A glutamine set in a strand, with a proline and an isoleucine close by, was the landmark of this site. Around it lay loops and helices rich in lysine. The target was a bacterial rhodanese domain-containing protein, and the binder was a nanobody. Nothing here was measured: every structure and every binding outcome is a prediction.

The target sequence was: MKLGYTDVYCFRGGIPEWRSFSYPMVVNEASMKMRIKKLKPKKLAKLMKKTDIFVVDVRPKDFKRDSSFIIGSIHCPLLDLTERYHEFPKDKQIVLTDWAMRQSPLAAKYLINEGYPVIGVLKGGIERWKHDNLPVENR

The starting nanobody was: QVQLVESGGGLVQPGRSLRLSCAASGYDVEYIIMAWYRQAPGKQRELVASIYSGGKRRYADSVKGRFTISRDNGKNTVYLQMNSLKPEDTAVYYCNVWKTQYWGQGTQVTVSS

Predicted starting complex, target first:
């Protein structure tokens, strides 16, 4: 298990360089074994009609591929998560998403370990959500 | 059209066990946080136990080691196994989709000699 398991490694250089370019995201052993539910887009959409689900999109700030977001979702890039997570409600059920579900499971594990009521990640990310013709807004 | 129906309550002697059931419709219990609350006469409703979508379970200090929350995703049902019951456990027990307005009607548990 590598400490640089996150995609935000900048510390392959000397100590001063890595501190300048990285926010280490420590994932303990219990978090590595954690099972994260993957909600298919239509299942998440159905849940959102019935209850106030807090959706967090962790795509990078400079993600140029696509500017569409699930309506009402909060954009919190993964690199900002450790500094901004305290802004999230502890009294709403939370779903994480990204473009294609590559980073959202890590974000989910982090928030669960911090005591947040995460129920899962969007299976297939925004890419699949749009493929299923579900509503988005451009930002 | 969310509906939650509790069952399994009753009158039991101290030290005995009961298992409560909460049959849910309108939500898949597998993908949300489900909770049991209880309300004794003259008291506010209090959280007893919760089960997260990933299976993590949480309990009030007063019931830890005696109560177990569980679920059967195939039956869309949540359970509360209550062991070593005490008179202080006497209450109406409610299931709830955690932090929503969706409540069952409740089932009475009375622990009395």
């Amino acid at each position: 298990m590598k400490l640089g398991y996150t995609d935000v490694y900048c510390f392959r250089g000397g100590i001063p360089e890595w501190r300048s370019f990285s926010y280490p995201m420590v994932v303990n052993e219990a978090s590595m074994k954690m099972r994260i539910k993957k909600l298919k887009p239509k299942k998440l959409a159905k849940l959102m009609k019935k209850t106030d689900i807090f959706v967090v999109d962790v795509r990078p700030k400079d993600f140029k591929r696509d500017s569409s977001f699930i309506i009402g979702s909060i954009h919190c890039p993964l690199l900002d998560l450790t500094e901004r997570y305290h802004e999230f409600p502890k009294d709403k059920q939370i779903v994480l998403t990204d473009w294609a579900m590559r980073q959202s499971p890590l974000a989910a594990k982090y928030l669960i370990n911090e005591g947040y009521p995460v129920i899962g990640v969007l299976k297939g990310g925004i890419e699949r959500w749009k493929h299923d013709n579900l509503p988005v807004e451009n930002r | 059209q969310v509906q939650l129906v509790e069952s399994g309550g009753g009158l039991v002697q101290p030290g005995r066990s009961l298992r409560l059931s909460c049959a849910a419709s309108g939500y898949d219990v597998e993908y949300i946080i489900m909770a049991w609350y209880r309300q004794a006469p003259g008291k506010q409703r209090e959280l007893v136990a919760s089960i997260y979508s990933g299976g993590k379970r949480r309990y009030a200090d007063s019931v830890k080691g005696r109560f177990t929350i569980s679920r059967d995703n195939g039956k869309n049902t949540v359970y509360l196994q209550m062991n070593s019951l005490k008179p202080e456990d006497t209450a109406v027990y409610y299931c709830n989709v955690w932090k929503t307005q969706y409540w069952g009607q409740g089932t009475q548990v009375t622990v009395s000699s």

Residues are numbered sequentially along each chain, rather than by an antibody scheme. In the starting model, the binder's I33 and W98 made backbone hydrogen bonds to that glutamine, target Q93. CDR1 reached the target's K37, K43 and K50, while CDR2 lay against its P117 and I119. A script chose the substitutions, and each variant was built on the running best and compared with it.

## Variant 1: D28Y and K99R

We began with D28Y in CDR1 and K99R in CDR3, and computed binding went down. The binder's D28 had formed a salt bridge with target K43, and its K99 had rested against target D91. Tyrosine gave up the negative charge, a plausible cost beside a lysine. But the variant had no reliable pose, and neither substitution could be blamed alone. The starting design stayed.

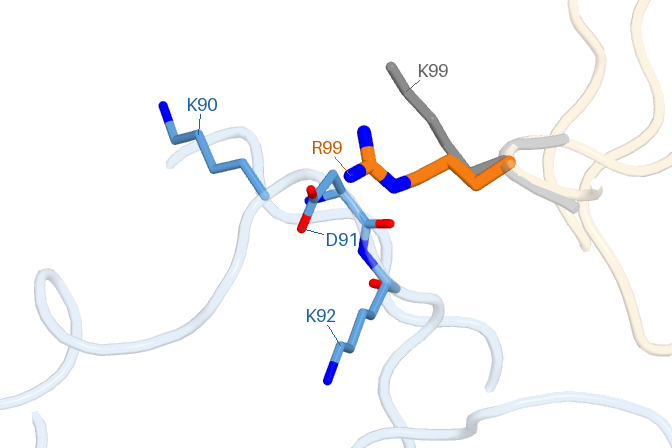
K99R is overlaid on the earlier pose near target K90, D91 and K92, with the old side chain in gray, the new one in orange and target residues in blue. Here and below, any dashes link polar atoms that lie close in one sampled model; the discussion ignores those that don't recur across predictions.

## Variant 2: I32V

I32V, in CDR1, was computed to be favorable. Isoleucine had packed against target L47, and valine, one carbon smaller, did the same, so the contacts did not explain the gain. This variant became the running best.

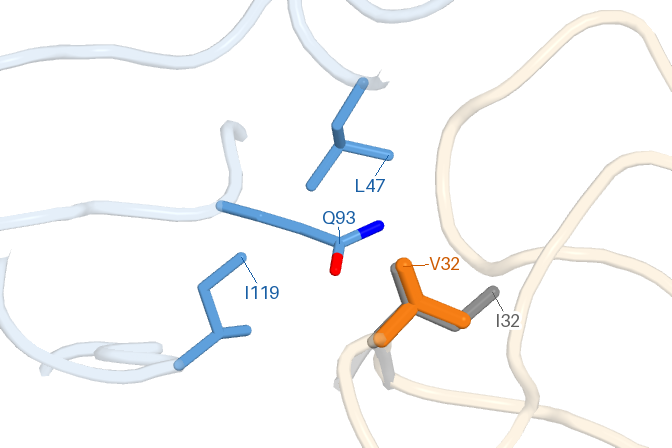
I32V is shown with target L47, Q93 and I119.

## Variant 3: E30W and S53W

Next came E30W in CDR1 and S53W in CDR2, and the predicted effect was strongly negative. The binder's E30 had paired with target K37, while its S53 had touched target I119 and hydrogen-bonded to that residue's backbone. No dependable pose emerged. Losing the salt bridge could have hurt, as could forcing a large ring into a serine's space. Both substitutions were dropped.

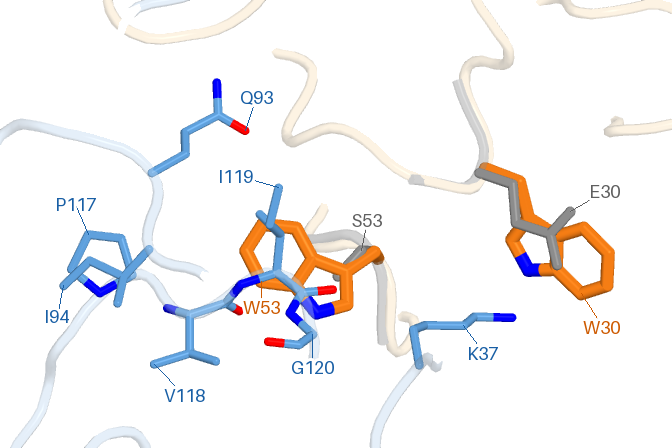
S53W and E30W are overlaid on the earlier pose, near target K37, Q93 and P117 to G120.

## Variant 4: V32L and S53T

With V32L in CDR1 and S53T in CDR2, computed binding went up sharply. The pose shifted. The binder's L32 left target L47 and only grazed target I53, Q93 and I119. Its T53 kept the hydrogen bond to the backbone of target I119 and now packed against K37 as well. Threonine retains serine's hydroxyl and adds a methyl group, which may have suited that space.

Elsewhere, the binder's Y52 gained packing on target I112 and a hydrogen bond to the Y116 backbone, and its R58 bonded to the I112 backbone. In exchange, the binder's G26 and Y27 lost hydrogen bonds to target K50. A better seating of CDR2 may explain the gain, though the credit belonged to the pair. Both were carried forward.

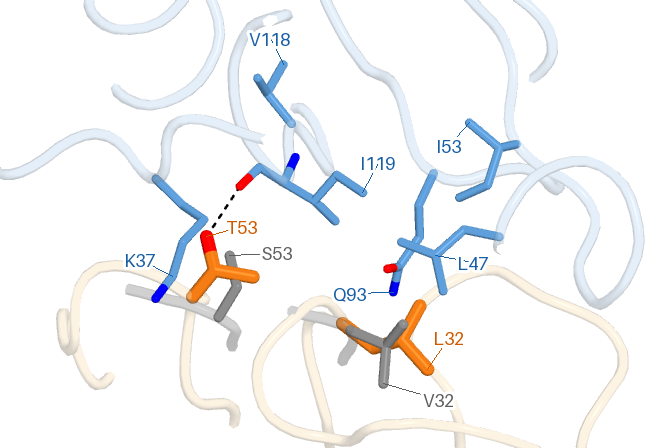
S53T and V32L are shown with target K37, L47, I53, Q93, V118 and I119.

## Variant 5: D28T and K99G

D28T in CDR1 and K99G in CDR3 were together predicted to destabilize the complex severely. By now the binder's D28 only brushed target K43, whereas its K99 lay against target P117. Glycine removed that side chain and may have loosened the loop, but without a trustworthy pose this remained an inference. The running best was unchanged.

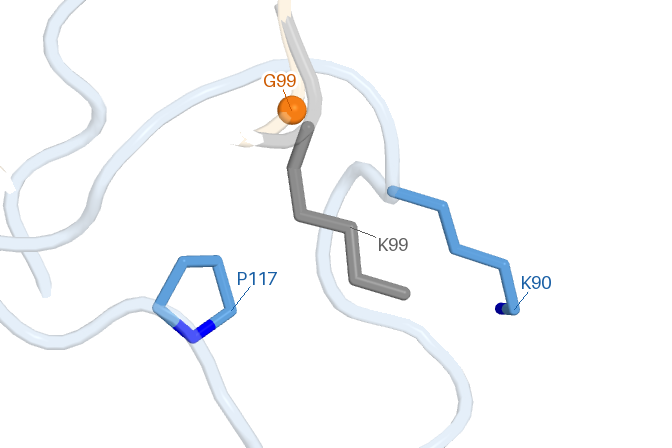
K99G is overlaid on the earlier pose beside target K90 and P117.

## Variant 6: Y52M

Y52M, in CDR2, was computed to be unfavorable. Methionine still packed on target I112 but lost tyrosine's hydrogen bond to the backbone of target Y116. The binder's R58 also lost its bond to the I112 backbone, and its Y102 moved from target D52 to T51. Hydrophobic contact alone, it seemed, could not replace a ring carrying a hydroxyl. Tyrosine stayed.

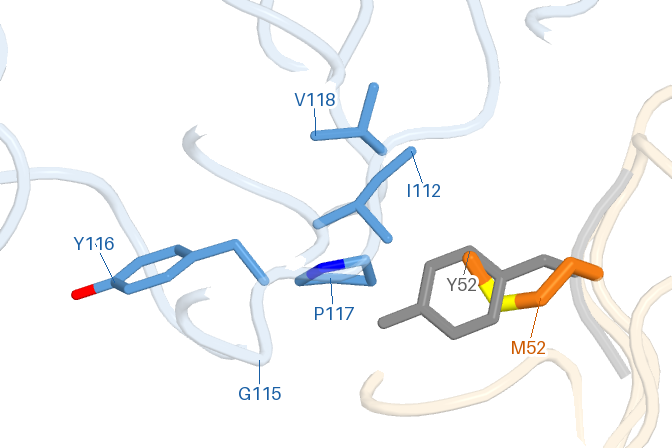
Y52M is shown with target I112 and G115 to V118.

## Variant 7: Y31N and Y102F

For Y31N in CDR1 with Y102F in CDR3, the predicted effect was negative. The binder's Y31 had spread across target K37, L39 and K43, while asparagine reached only L39. At binder position 102, phenylalanine touched target T51 instead of D52. Lysine stems offer a ring useful hydrocarbon surface, so the lost packing was a likely contributor, although it was not tested alone. Neither substitution was kept.

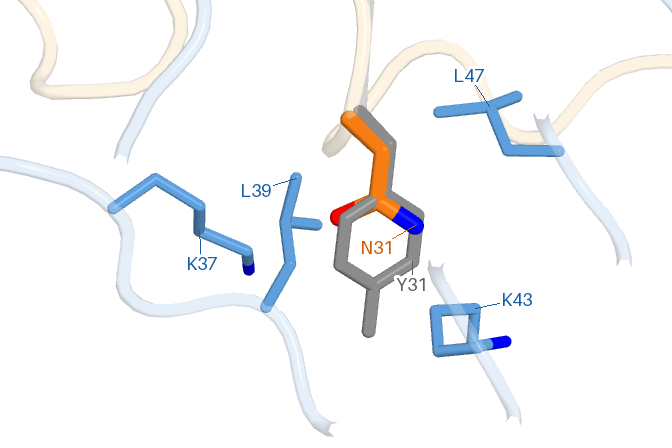
Y31N is shown with target K37, L39, K43 and L47.

## Variant 8: K56L

K56L, in CDR2, was predicted to stabilize the complex. Lysine had made glancing contact with target M34, I112 and N113, and leucine stayed just within reach of M34 and I112. Such light contacts explained little. Perhaps leucine suited those hydrophobic neighbors, or shedding a positive charge helped against a lysine-rich surface. It joined the running best.

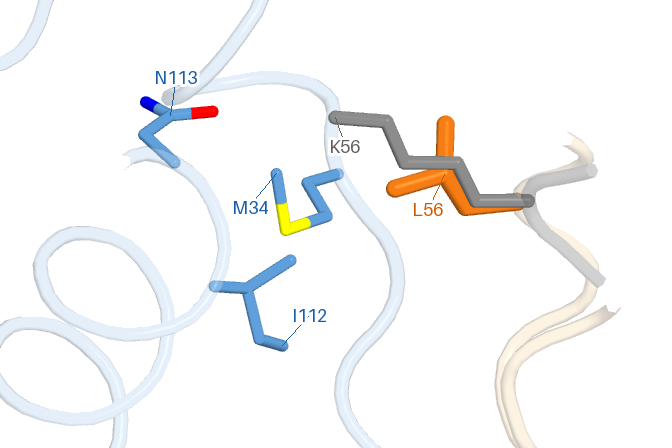
K56L is shown with target M34, I112 and N113.

## Variant 9: Y27H and I33V

Computed binding rose with Y27H and I33V, both in CDR1. Histidine kept tyrosine's packing on target K50 and its hydrogen bond to T51, though it no longer packed on T51. Valine kept the backbone bond to target Q93 and the packing on Q93 and P117, giving up V118 and I119.

The new contacts appeared elsewhere: binder R58 bonded to target N113, binder V97 met target Q93, and binder W98 met target G115. The salt bridge from binder D28 to target K43 was lost. Smaller side chains may have let the neighboring loops settle closer, but their separate contributions were unknown. Both went forward.

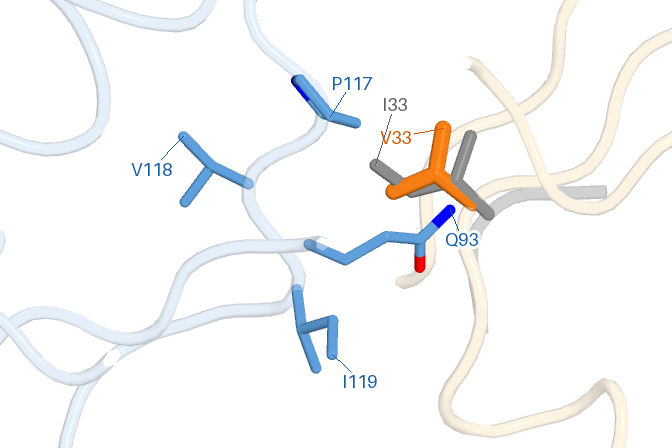
I33V is shown with target Q93, P117, V118 and I119.

## Variant 10: R58I

R58I, in CDR2, was computed to be highly unfavorable. Arginine had hydrogen-bonded to target N113, which isoleucine's short, nonpolar side chain could not do. The variant could not be placed with confidence, but as a lone substitution it suggested that this long polar reach mattered. Arginine was retained.

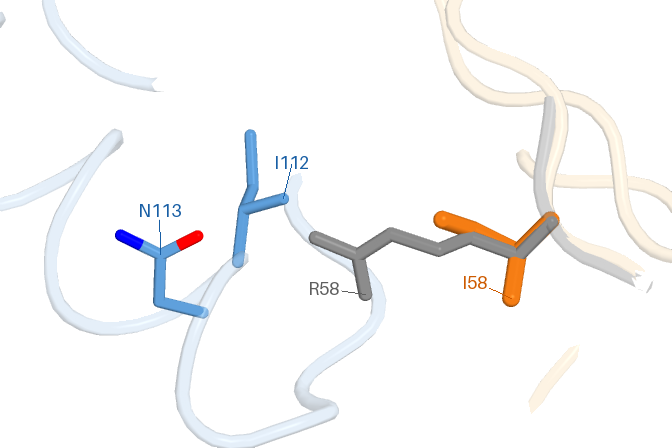
R58I is overlaid on the earlier pose beside target I112 and N113.

## Variant 11: T53N and K99P

When T53N in CDR2 was combined with K99P in CDR3, computed binding fell steeply. The binder's T53 had packed on target K37 and I119 and bonded to the I119 backbone. Its K99 had touched target P117 and bonded to the G115 backbone. Asparagine changed the shape of one contact, and proline removed a hydrogen-bond donor and constrained the loop at the other. Either could have been responsible, and the pose was too uncertain to tell. Both were discarded.

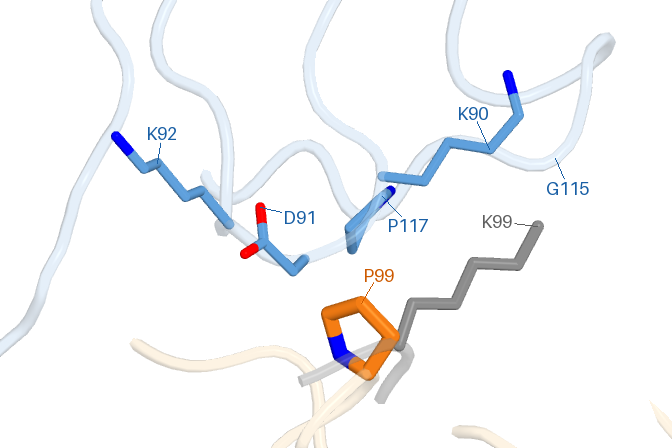
K99P is shown with target K90, D91, K92, G115 and P117.

## Variant 12: Y31N and L32E

Y31N returned, now with its CDR1 neighbor L32E, and the predicted effect was strongly negative. The binder's Y31 had covered target K37, L39, K43 and L47, while its L32 had only skimmed target Q93. No convincing pose was found. Besides removing the ring, this variant put a charge where only hydrophobic residues had sat, which may have disturbed the loop. The running best stood.

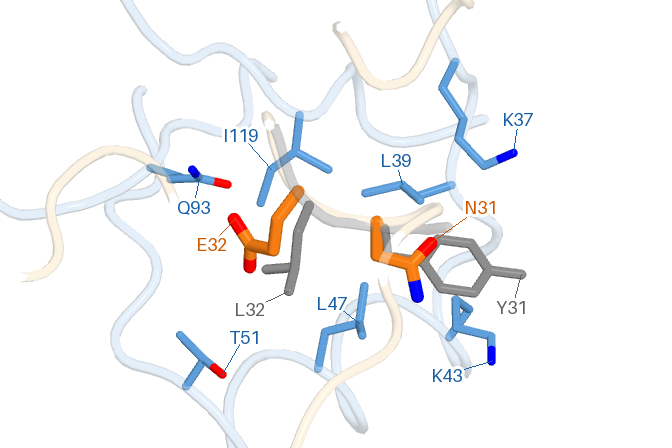
Y31N and L32E are overlaid on the earlier pose, near target K37, L39, K43, L47, T51, Q93 and I119.

## Variant 13: G54P

G54P, in CDR2, lowered computed binding. Glycine had scarcely reached target R35, and proline packed against it, so the contacts did not account for the loss. Possibly the turn needed a backbone shape that glycine allows and proline resists. Glycine remained.

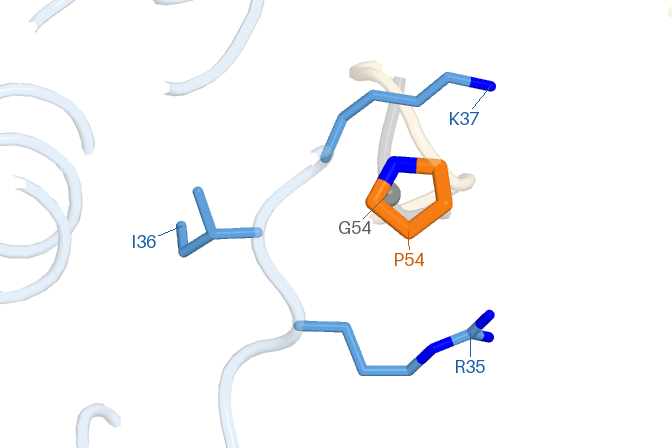
G54P is shown with target R35, I36 and K37.

## Variant 14: V33N

V33N, in CDR1, was predicted to destabilize the complex greatly. Valine had packed on target Q93 and P117 while its backbone bonded to Q93. Asparagine could in principle keep a backbone bond, yet no reliable pose resulted. Since isoleucine and valine had both been accommodated, the position probably needed a nonpolar side chain. Valine was kept.

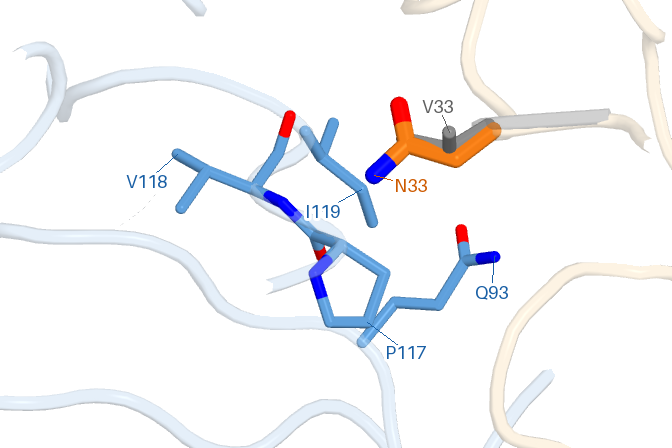
V33N is overlaid on the earlier pose with target Q93, P117, V118 and I119.

## Variant 15: Y52V and T53I

Y52V and T53I, adjacent in CDR2, were computed to be very unfavorable. The binder's Y52 and T53 had hydrogen-bonded to the backbones of target Y116 and I119, respectively, while packing on nearby side chains. The replacements stripped away both hydroxyls and the ring. That was a plausible cause, though the variant had no secure pose to examine. Neither was adopted.

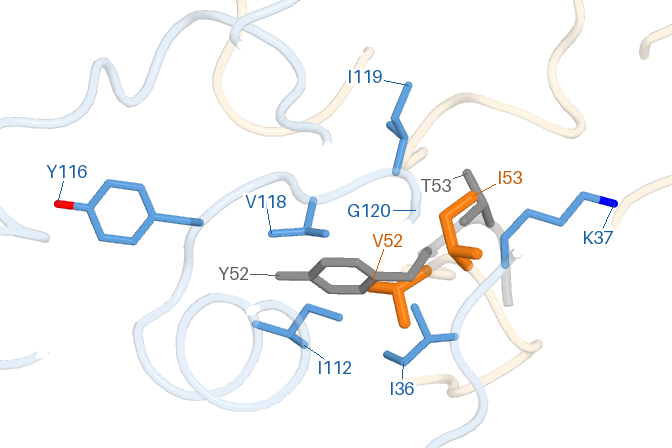
T53I and Y52V are overlaid on the earlier pose, near target I36, K37, I112, Y116 and V118 to G120.

## What this target wanted

The best design overall was variant 9: QVQLVESGGGLVQPGRSLRLSCAASGHDVEYLVMAWYRQAPGKQRELVASIYTGGLRRYADSVKGRFTISRDNGKNTVYLQMNSLKPEDTAVYYCNVWKTQYWGQGTQVTVSS

It carried Y27H, I32L, I33V, S53T and K56L. Its predicted binding was far better than that of the start, and its interface was modelled with confidence.

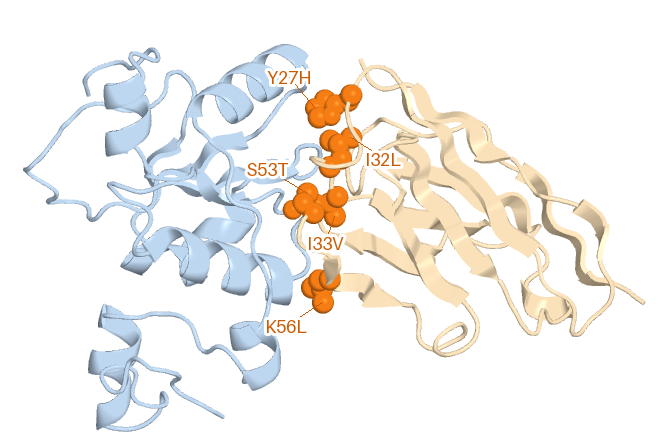
The final complex is shown with the target in pale blue, the binder in pale orange and the side chains that differ from the start as orange spheres.

At the center, the predictions favored a compact hydrophobic residue at binder position 33, against target Q93 and P117. Its backbone and that of binder W98 held Q93, with binder K99 bonding to the backbone of target G115.

In CDR2, they favored side chains that combined shape with hydrogen bonding: tyrosine at 52 for target I112 and Y116, threonine at 53 for target K37 and I119, and arginine at 58 for target N113. Leucine at 56 suited target M34. In CDR1, the favored design kept glutamate at 30 opposite target K37, a ring at 31 across the lysine stems, a hydrophobic residue at 32, and histidine at 27 beside target K50 and T51.

The clearest things to avoid, each tested alone, were asparagine at binder position 33, methionine at 52, proline at 54 and isoleucine at 58. Changes at 28, 30, 31 and 99, and replacements at 53 lacking a hydroxyl, were also computed to be unfavorable, but only in pairs, so those warnings were less certain.